Tuning a minibinder against a putative SGNH hydrolase

The target is a putative SGNH hydrolase-type esterase domain-containing protein from Asteroideae, possibly just one domain of it: MQVQALSLGQQVDYFTMVRDRLVRQLGPSGAQAHLSKSLFPIVIGTNDLFAYFTVGSLVAKLYTPQQYVDRMLSTFKGLFKTLYGLGARKLVVTGVPAIGCCPIQRRTNRTGECNIKLNNMTIKYNDGLKMMLQGLKSELPGMNSAYFDYYGAWVSLFQNETYGFTEIKEACCGLGNLNADVLCIPIARFCPNRKNYFFWDRVHTTEAAASFFSEMLYSGSQQFMVPMNVEQLLAG

The starting design is a 70-residue minibinder: MKEVEIIWLPNKENIPEGIDFDDDDDDEEYYDVEDEEEVKKVIKKALKKLLQFSFSNSSVSILIIALRPK

Structure prediction before any mutation:
Amino acid sequence: MQVQALSLGQQVDYFTMVRDRLVRQLGPSGAQAHLSKSLFPIVIGTNDLFAYFTVGSLVAKLYTPQQYVDRMLSTFKGLFKTLYGLGARKLVVTGVPAIGCCPIQRRTNRTGECNIKLNNMTIKYNDGLKMMLQGLKSELPGMNSAYFDYYGAWVSLFQNETYGFTEIKEACCGLGNLNADVLCIPIARFCPNRKNYFFWDRVHTTEAAASFFSEMLYSGSQQFMVPMNVEQLLAG
Amino acid sequence: MKEVEIIWLPNKENIPEGIDFDDDDDDEEYYDVEDEEEVKKVIKKALKKLLQFSFSNSSVSILIIALRPK
């Protein structure tokens, strides 16, 4: 088994340890002042949506797409309230991007098209996430969150050649169909110029694409950052 | 002068390899920065890395980015 990222609960435990350290160093009031100024960037939901569409998925047998999305949102609302209780005040929460368009999803279609069902489910989740964050602002005094429309940002880069991504279907690094049968392993084939590829491997963007998204997050307009970007959030 | 502290709650030892990261990327948790432009660069870099973590086994990846005046 590969080493895995800490679970949701383990990350909360780690944050609790960080908070306890700050209380020891600064006292309770000082720790809260420090945490209130800190930024909490959060990526959430991508793997849950992929799991629904995995071959043999048990959750897809038990829940409709909307039912599963509702369960995701309920769990994540609890997480955001817990982070608030531990002192978090400035959240940057990303929506899930158009993951149905990843090479791993396209490779199973005869024409290399996106998995529309996965993208539609992703939109349902993103709409609910955005609404839930708006509700939490009213419910939790002093909570400020910014939502990144990562889905819209991907679509924008797919549709506009001035960004320079002339290859949006095939992975730069891989093997097989759309270069997406494997991850970027040592024997993989590499594209000639990763700067014009949107996808690095079957599930990840290139560094070039990620750079556009990090700029949108930090200083971008309200087209993708609602109600404010990270620069504005840090200033408040 | 400020310090920027970046804490990877998913565990930085689980940062995926084989992803198209910048060749000069580092894993430091603390950055001594001279001005606001360096603060911006450090934060943008952390955000870029976070976006590239799309397929950890966890439902969520959370960073803490803390600024300390000196």

The site combines strand and helical surfaces. The binder's third strand pairs with the target's strand at L39 to V43, while its second helix lies across that strand and the target's helix from E207 to Y218. Near its N-terminus, the binder also meets the target's Q11, Y14 and F15.

Every structure and every effect on binding described here comes from computer prediction, and none is measured. Each variant is built on, and compared with, the best design so far, called the baseline. Substitutions always refer to the binder.

1. Problem: How does L47R alter the way the binder recognises the target? Solution: Predicted recognition worsens sharply. In the baseline, this leucine on the second helix rests against the target's P41 and L217. With arginine, no reliable bound arrangement emerges, so there are no new contacts to inspect. A long, charged side chain probably suits this nonpolar patch poorly. The starting design remains the baseline.

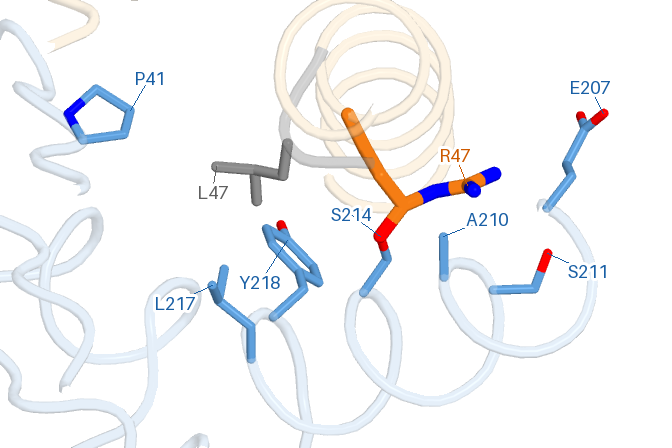
L47R beside the target's P41, L217 and Y218, with the old side chain gray, the new one orange and target residues blue. The close-ups each come from a single predicted structure, whose polar contacts are dashed; the text goes by what most predictions agree on, which may be fewer bonds.

2. Problem: What does S58G do to the binder's affinity for the target? Solution: It raises the predicted affinity. Position 58 lies in the loop before the third strand, and either residue hydrogen bonds to the target's N47 through its backbone. Glycine may let the loop turn more comfortably, though the local contacts do not show why it helps. Elsewhere, the binder's D27 and E28 pick up the target's Y14, and E28 replaces the binder's E5 in a salt bridge with the target's R21. This variant becomes the baseline.

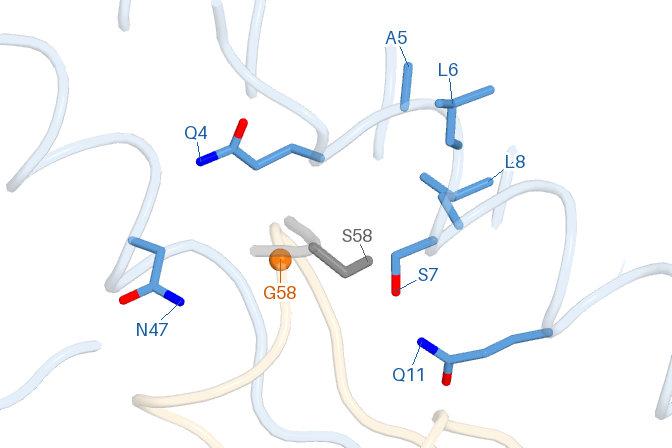
S58G with the target's Q4, L8, Q11 and N47.

3. Problem: Would L63V strengthen how the binder grips the target? Solution: No, predicted binding stays roughly where it was. Valine keeps this third-strand position's backbone hydrogen bond to the target's P41 but loses leucine's side-chain contact with it. The strand pairing seems to matter more here than the reach of the side chain. The baseline keeps L63.

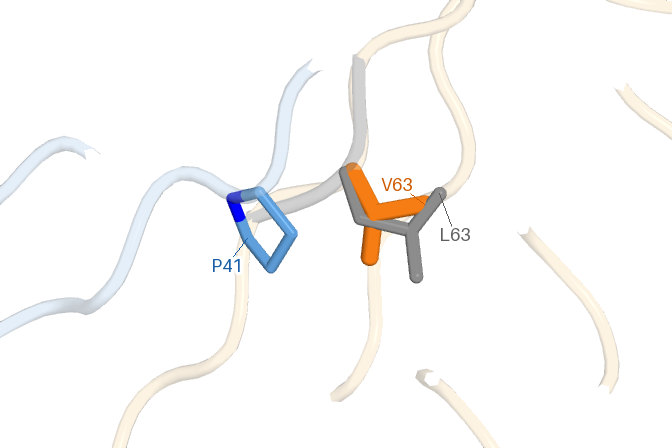
L63V next to the target's P41.

4. Problem: How does P16T+L63F+I64H change recognition of the target? Solution: Modelled recognition becomes much worse. The binder's loop residue 16 loses its contact with the target's H204, while F63 engages the target's P41 much as leucine does. Next along the strand, I64 lies against the target's F15 and F40; histidine keeps F40, gives up F15 and hydrogen bonds to the target's S38. A polar ring in this aromatic patch is a plausible culprit, but the substitutions are not tested separately. All are dropped.

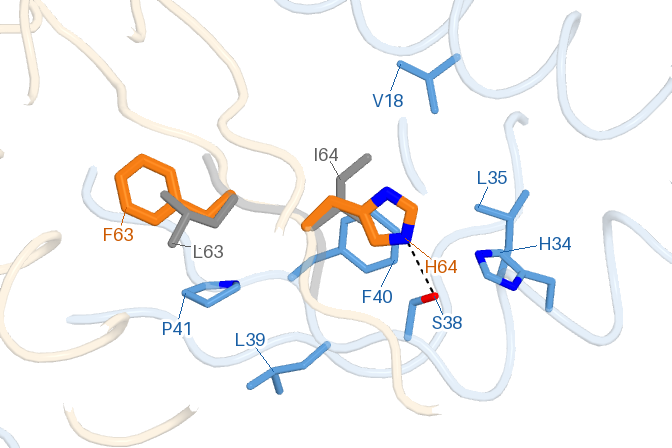
I64H and L63F near the target's S38, F40 and P41.

5. Problem: What does K41E+V60A+A66S do to affinity? Solution: Predicted affinity goes up. Binder position 41, on the second helix, has no lasting target contact as either residue. On the third strand, A60 keeps valine's backbone bond to the target's Q11 and its contact with I44, but no longer reaches L8 or L79. Further along, A66 only grazes the target's H34 and S38, whereas serine hydrogen bonds to both. A small hydroxyl matched to polar neighbours is an appealing explanation, although the credit belongs to the set. All three enter the baseline.

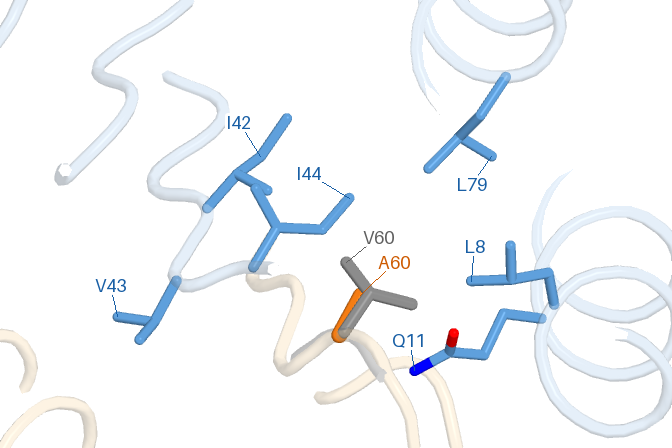
V60A among the target's L8, Q11, I44 and L79.

6. Problem: Would L50Q tighten the grip? Solution: No, the computed grip is about the same. Leucine on the second helix sits against the target's P41 and V43. Glutamine preserves those contacts and adds a hydrogen bond to the backbone of P41. That bond may just repay the cost of taking an amide out of water. The baseline keeps L50.

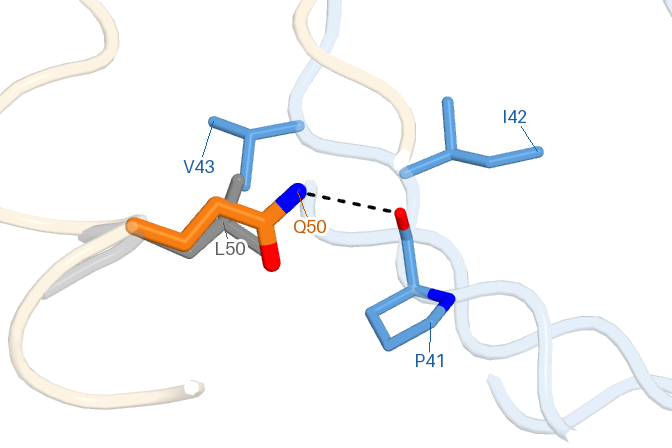
L50Q beside the target's P41, I42 and V43.

7. Problem: How does L50F+S54D+S66L affect recognition? Solution: Predicted recognition worsens. On the second helix, F50 keeps leucine's contacts and adds the target's I42, while D54 trades serine's contact with the target's V43 for one with H204. On the strand, L66 leans against the target's L22 and H34 but cannot make serine's hydrogen bonds to H34 and S38. The binder's E28 also loses the target's Y14 and R21. Lost hydrogen bonds, added bulk or the new charge could each be responsible. The baseline stands.

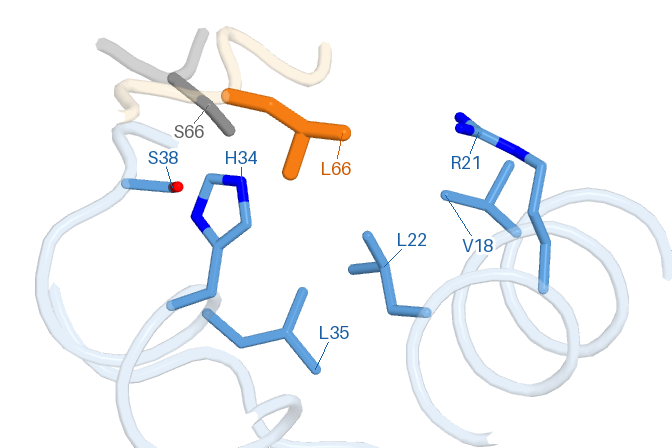
S66L near the target's L22, H34 and S38.

8. Problem: What does P10F+S61A+L63V do to affinity? Solution: Nothing meaningful; predicted affinity holds steady. At loop position 10, proline touches the target's Y14, while phenylalanine touches Q11 instead. The binder's A61 and V63 preserve the backbone bonds to the target's V43 and P41, and this time valine also keeps the side-chain contact with P41. The intact strand pairing may explain why so little changes. None of these is carried forward.

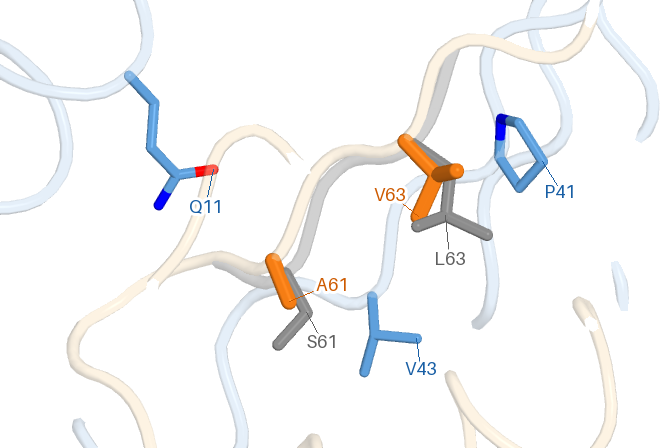
S61A and L63V with the target's Q11, P41 and V43.

9. Problem: Would E5M+A60I+I62K strengthen the grip? Solution: No, the predicted grip is far weaker. On the first strand, M5 settles against the target's H34, which glutamate only brushes. On the third, I60 reaches the target's L8 and L79, much as the original valine does. However, I62 rests against the target's I42, and lysine abandons that contact and merely skims P41. The nearby binder loop also loses backbone bonds to the target's G45 and N47. A charge facing a hydrophobic surface is the likeliest cause, though it is not isolated. The variant is set aside.

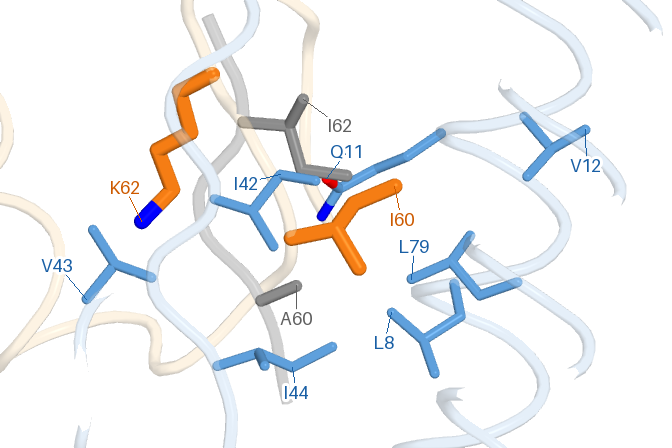
A60I and I62K near the target's L8, I42, I44 and L79.

10. Problem: How does S61A alone alter recognition? Solution: Modelled recognition is essentially unchanged. Serine and alanine make the same backbone bond to the target's V43, so the hydroxyl appears dispensable, in line with variant 8. The binder's F55 loses contact with the target's V203 at no evident cost. The baseline keeps S61.

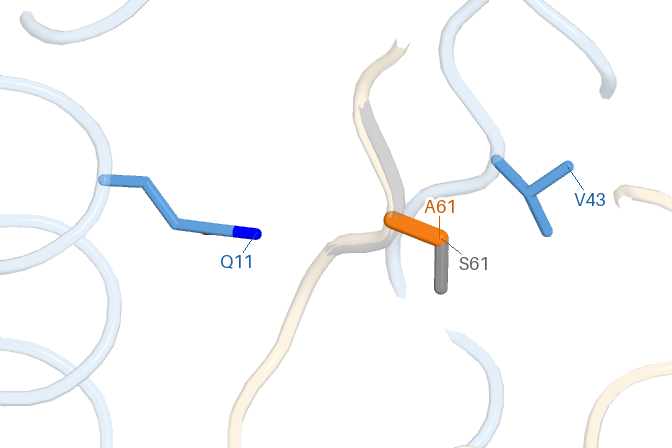
S61A with the target's Q11 and V43.

11. Problem: What does I19A do to affinity? Solution: Computed affinity stays about level. In the baseline, this loop isoleucine has no consistent contact with the target, and alanine only grazes the target's W200. There seems to be little here for a shorter side chain to lose. The baseline is unchanged.

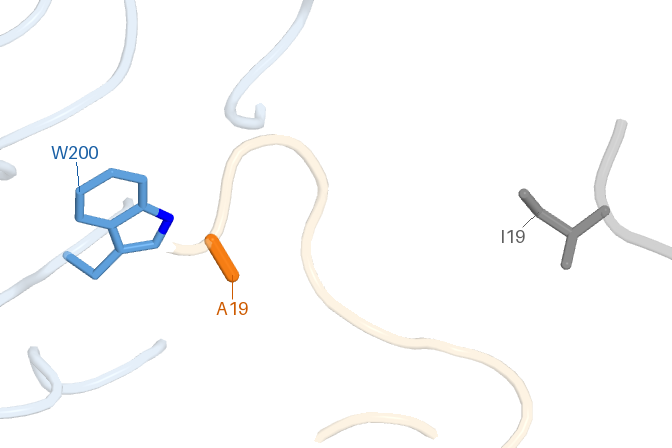
I19A near the target's W200, with the old binder laid onto the new pose.

12. Problem: Would E13S give a firmer grip? Solution: No, predicted binding is much as before. Glutamate in this binder loop just brushes the target's Q10, and serine just brushes Q4. Neither makes a firm interaction, which probably explains why removing the charge matters so little. E13 stays.

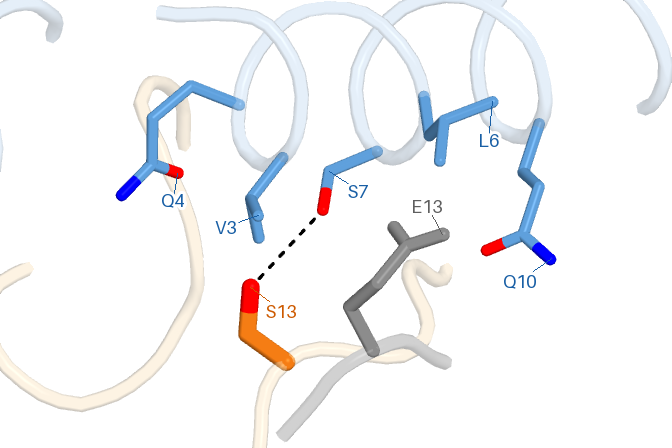
E13S near the target's Q4 and Q10.

13. Problem: How does L9Y change recognition? Solution: Predicted recognition declines. This loop leucine nestles against the target's Q11, Y14 and F15, and its backbone hydrogen bonds to Q11. Tyrosine keeps the aromatic neighbours but loses Q11 altogether, and the binder's E28 loses its hydrogen bond to the target's Y14. The larger ring may push the loop out of place. A new salt bridge between the binder's K40 and the target's E215 does not appear to compensate. The baseline keeps L9.

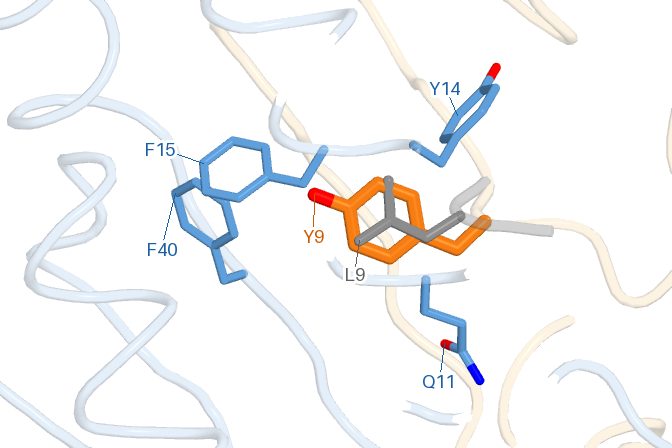
L9Y among the target's Q11, Y14 and F15.

14. Problem: What does D27P do to affinity? Solution: Expected affinity hardly moves. Aspartate in the binder's first helix makes only glancing contact with the target's Y14, whereas proline sits against it. Proline often pairs well with aromatic rings, but here the closer contact brings no clear gain. D27 is retained.

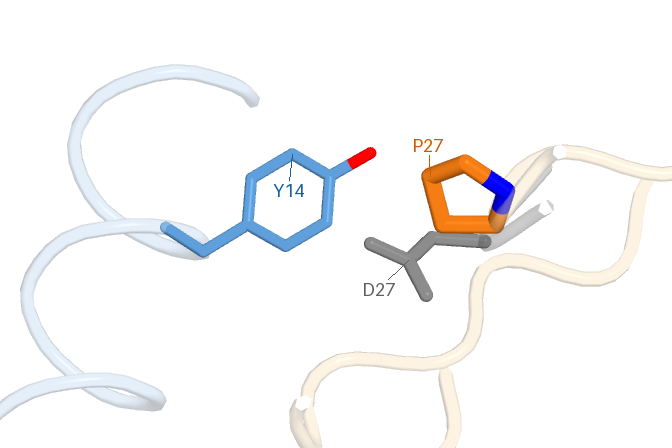
D27P beside the target's Y14.

15. Problem: Would K48Q strengthen the grip? Solution: No, predicted binding remains about the same. Lysine on the second helix touches the target's A210 and S211 and forms a salt bridge with E207. Glutamine keeps A210 and S211 but loses E207. The salt bridge seems to contribute little, as is common where water competes for the charges. The baseline keeps K48.

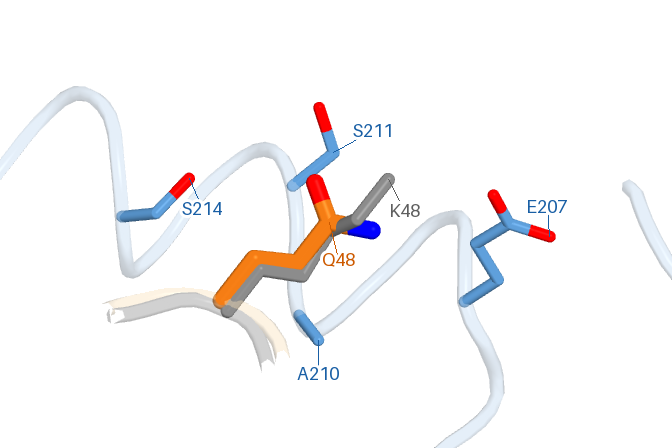
K48Q near the target's E207, A210 and S211.

The best design overall is variant 5, which carries K41E+S58G+V60A+A66S. It is predicted to bind better than the starting design, and its interface is modelled with confidence.

Its sequence is: MKEVEIIWLPNKENIPEGIDFDDDDDDEEYYDVEDEEEVKEVIKKALKKLLQFSFSNGSASILIISLRPK

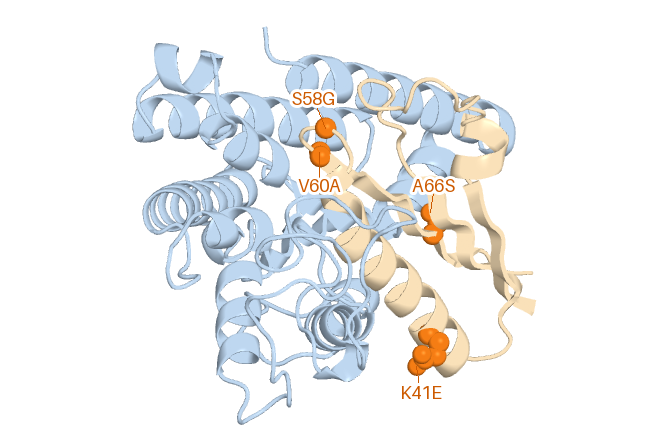
The whole final complex, with the target pale blue, the binder pale orange and side chains that differ from the start shown as orange spheres.

So what does this target want? The predictions favor a binder strand that pairs with the target's L39, P41 and V43, backed by a helix that covers nonpolar surface. The clearest side-chain preferences are leucine over arginine at binder position 47, against the target's P41 and L217; leucine over tyrosine at position 9, beside the target's Q11, Y14 and F15; and glycine over serine at loop position 58. The binder's L51 and F55 also carry hydrophobic contacts, though neither is varied.

With less certainty, because the evidence comes from combined substitutions, the predictions favor hydrophobic residues at binder positions 62 and 64, facing the target's I42, F15 and F40, and serine at 66, where it can hydrogen bond to the target's H34 and S38. Alanine is enough at binder position 60. Positions 13, 19, 27, 48, 50, 61 and 63 each accept the single substitution tried, without a predicted gain. The changes to avoid are charged or polar groups on the hydrophobic anchors at 47, 62 and 64, and extra bulk at 9 and possibly 66.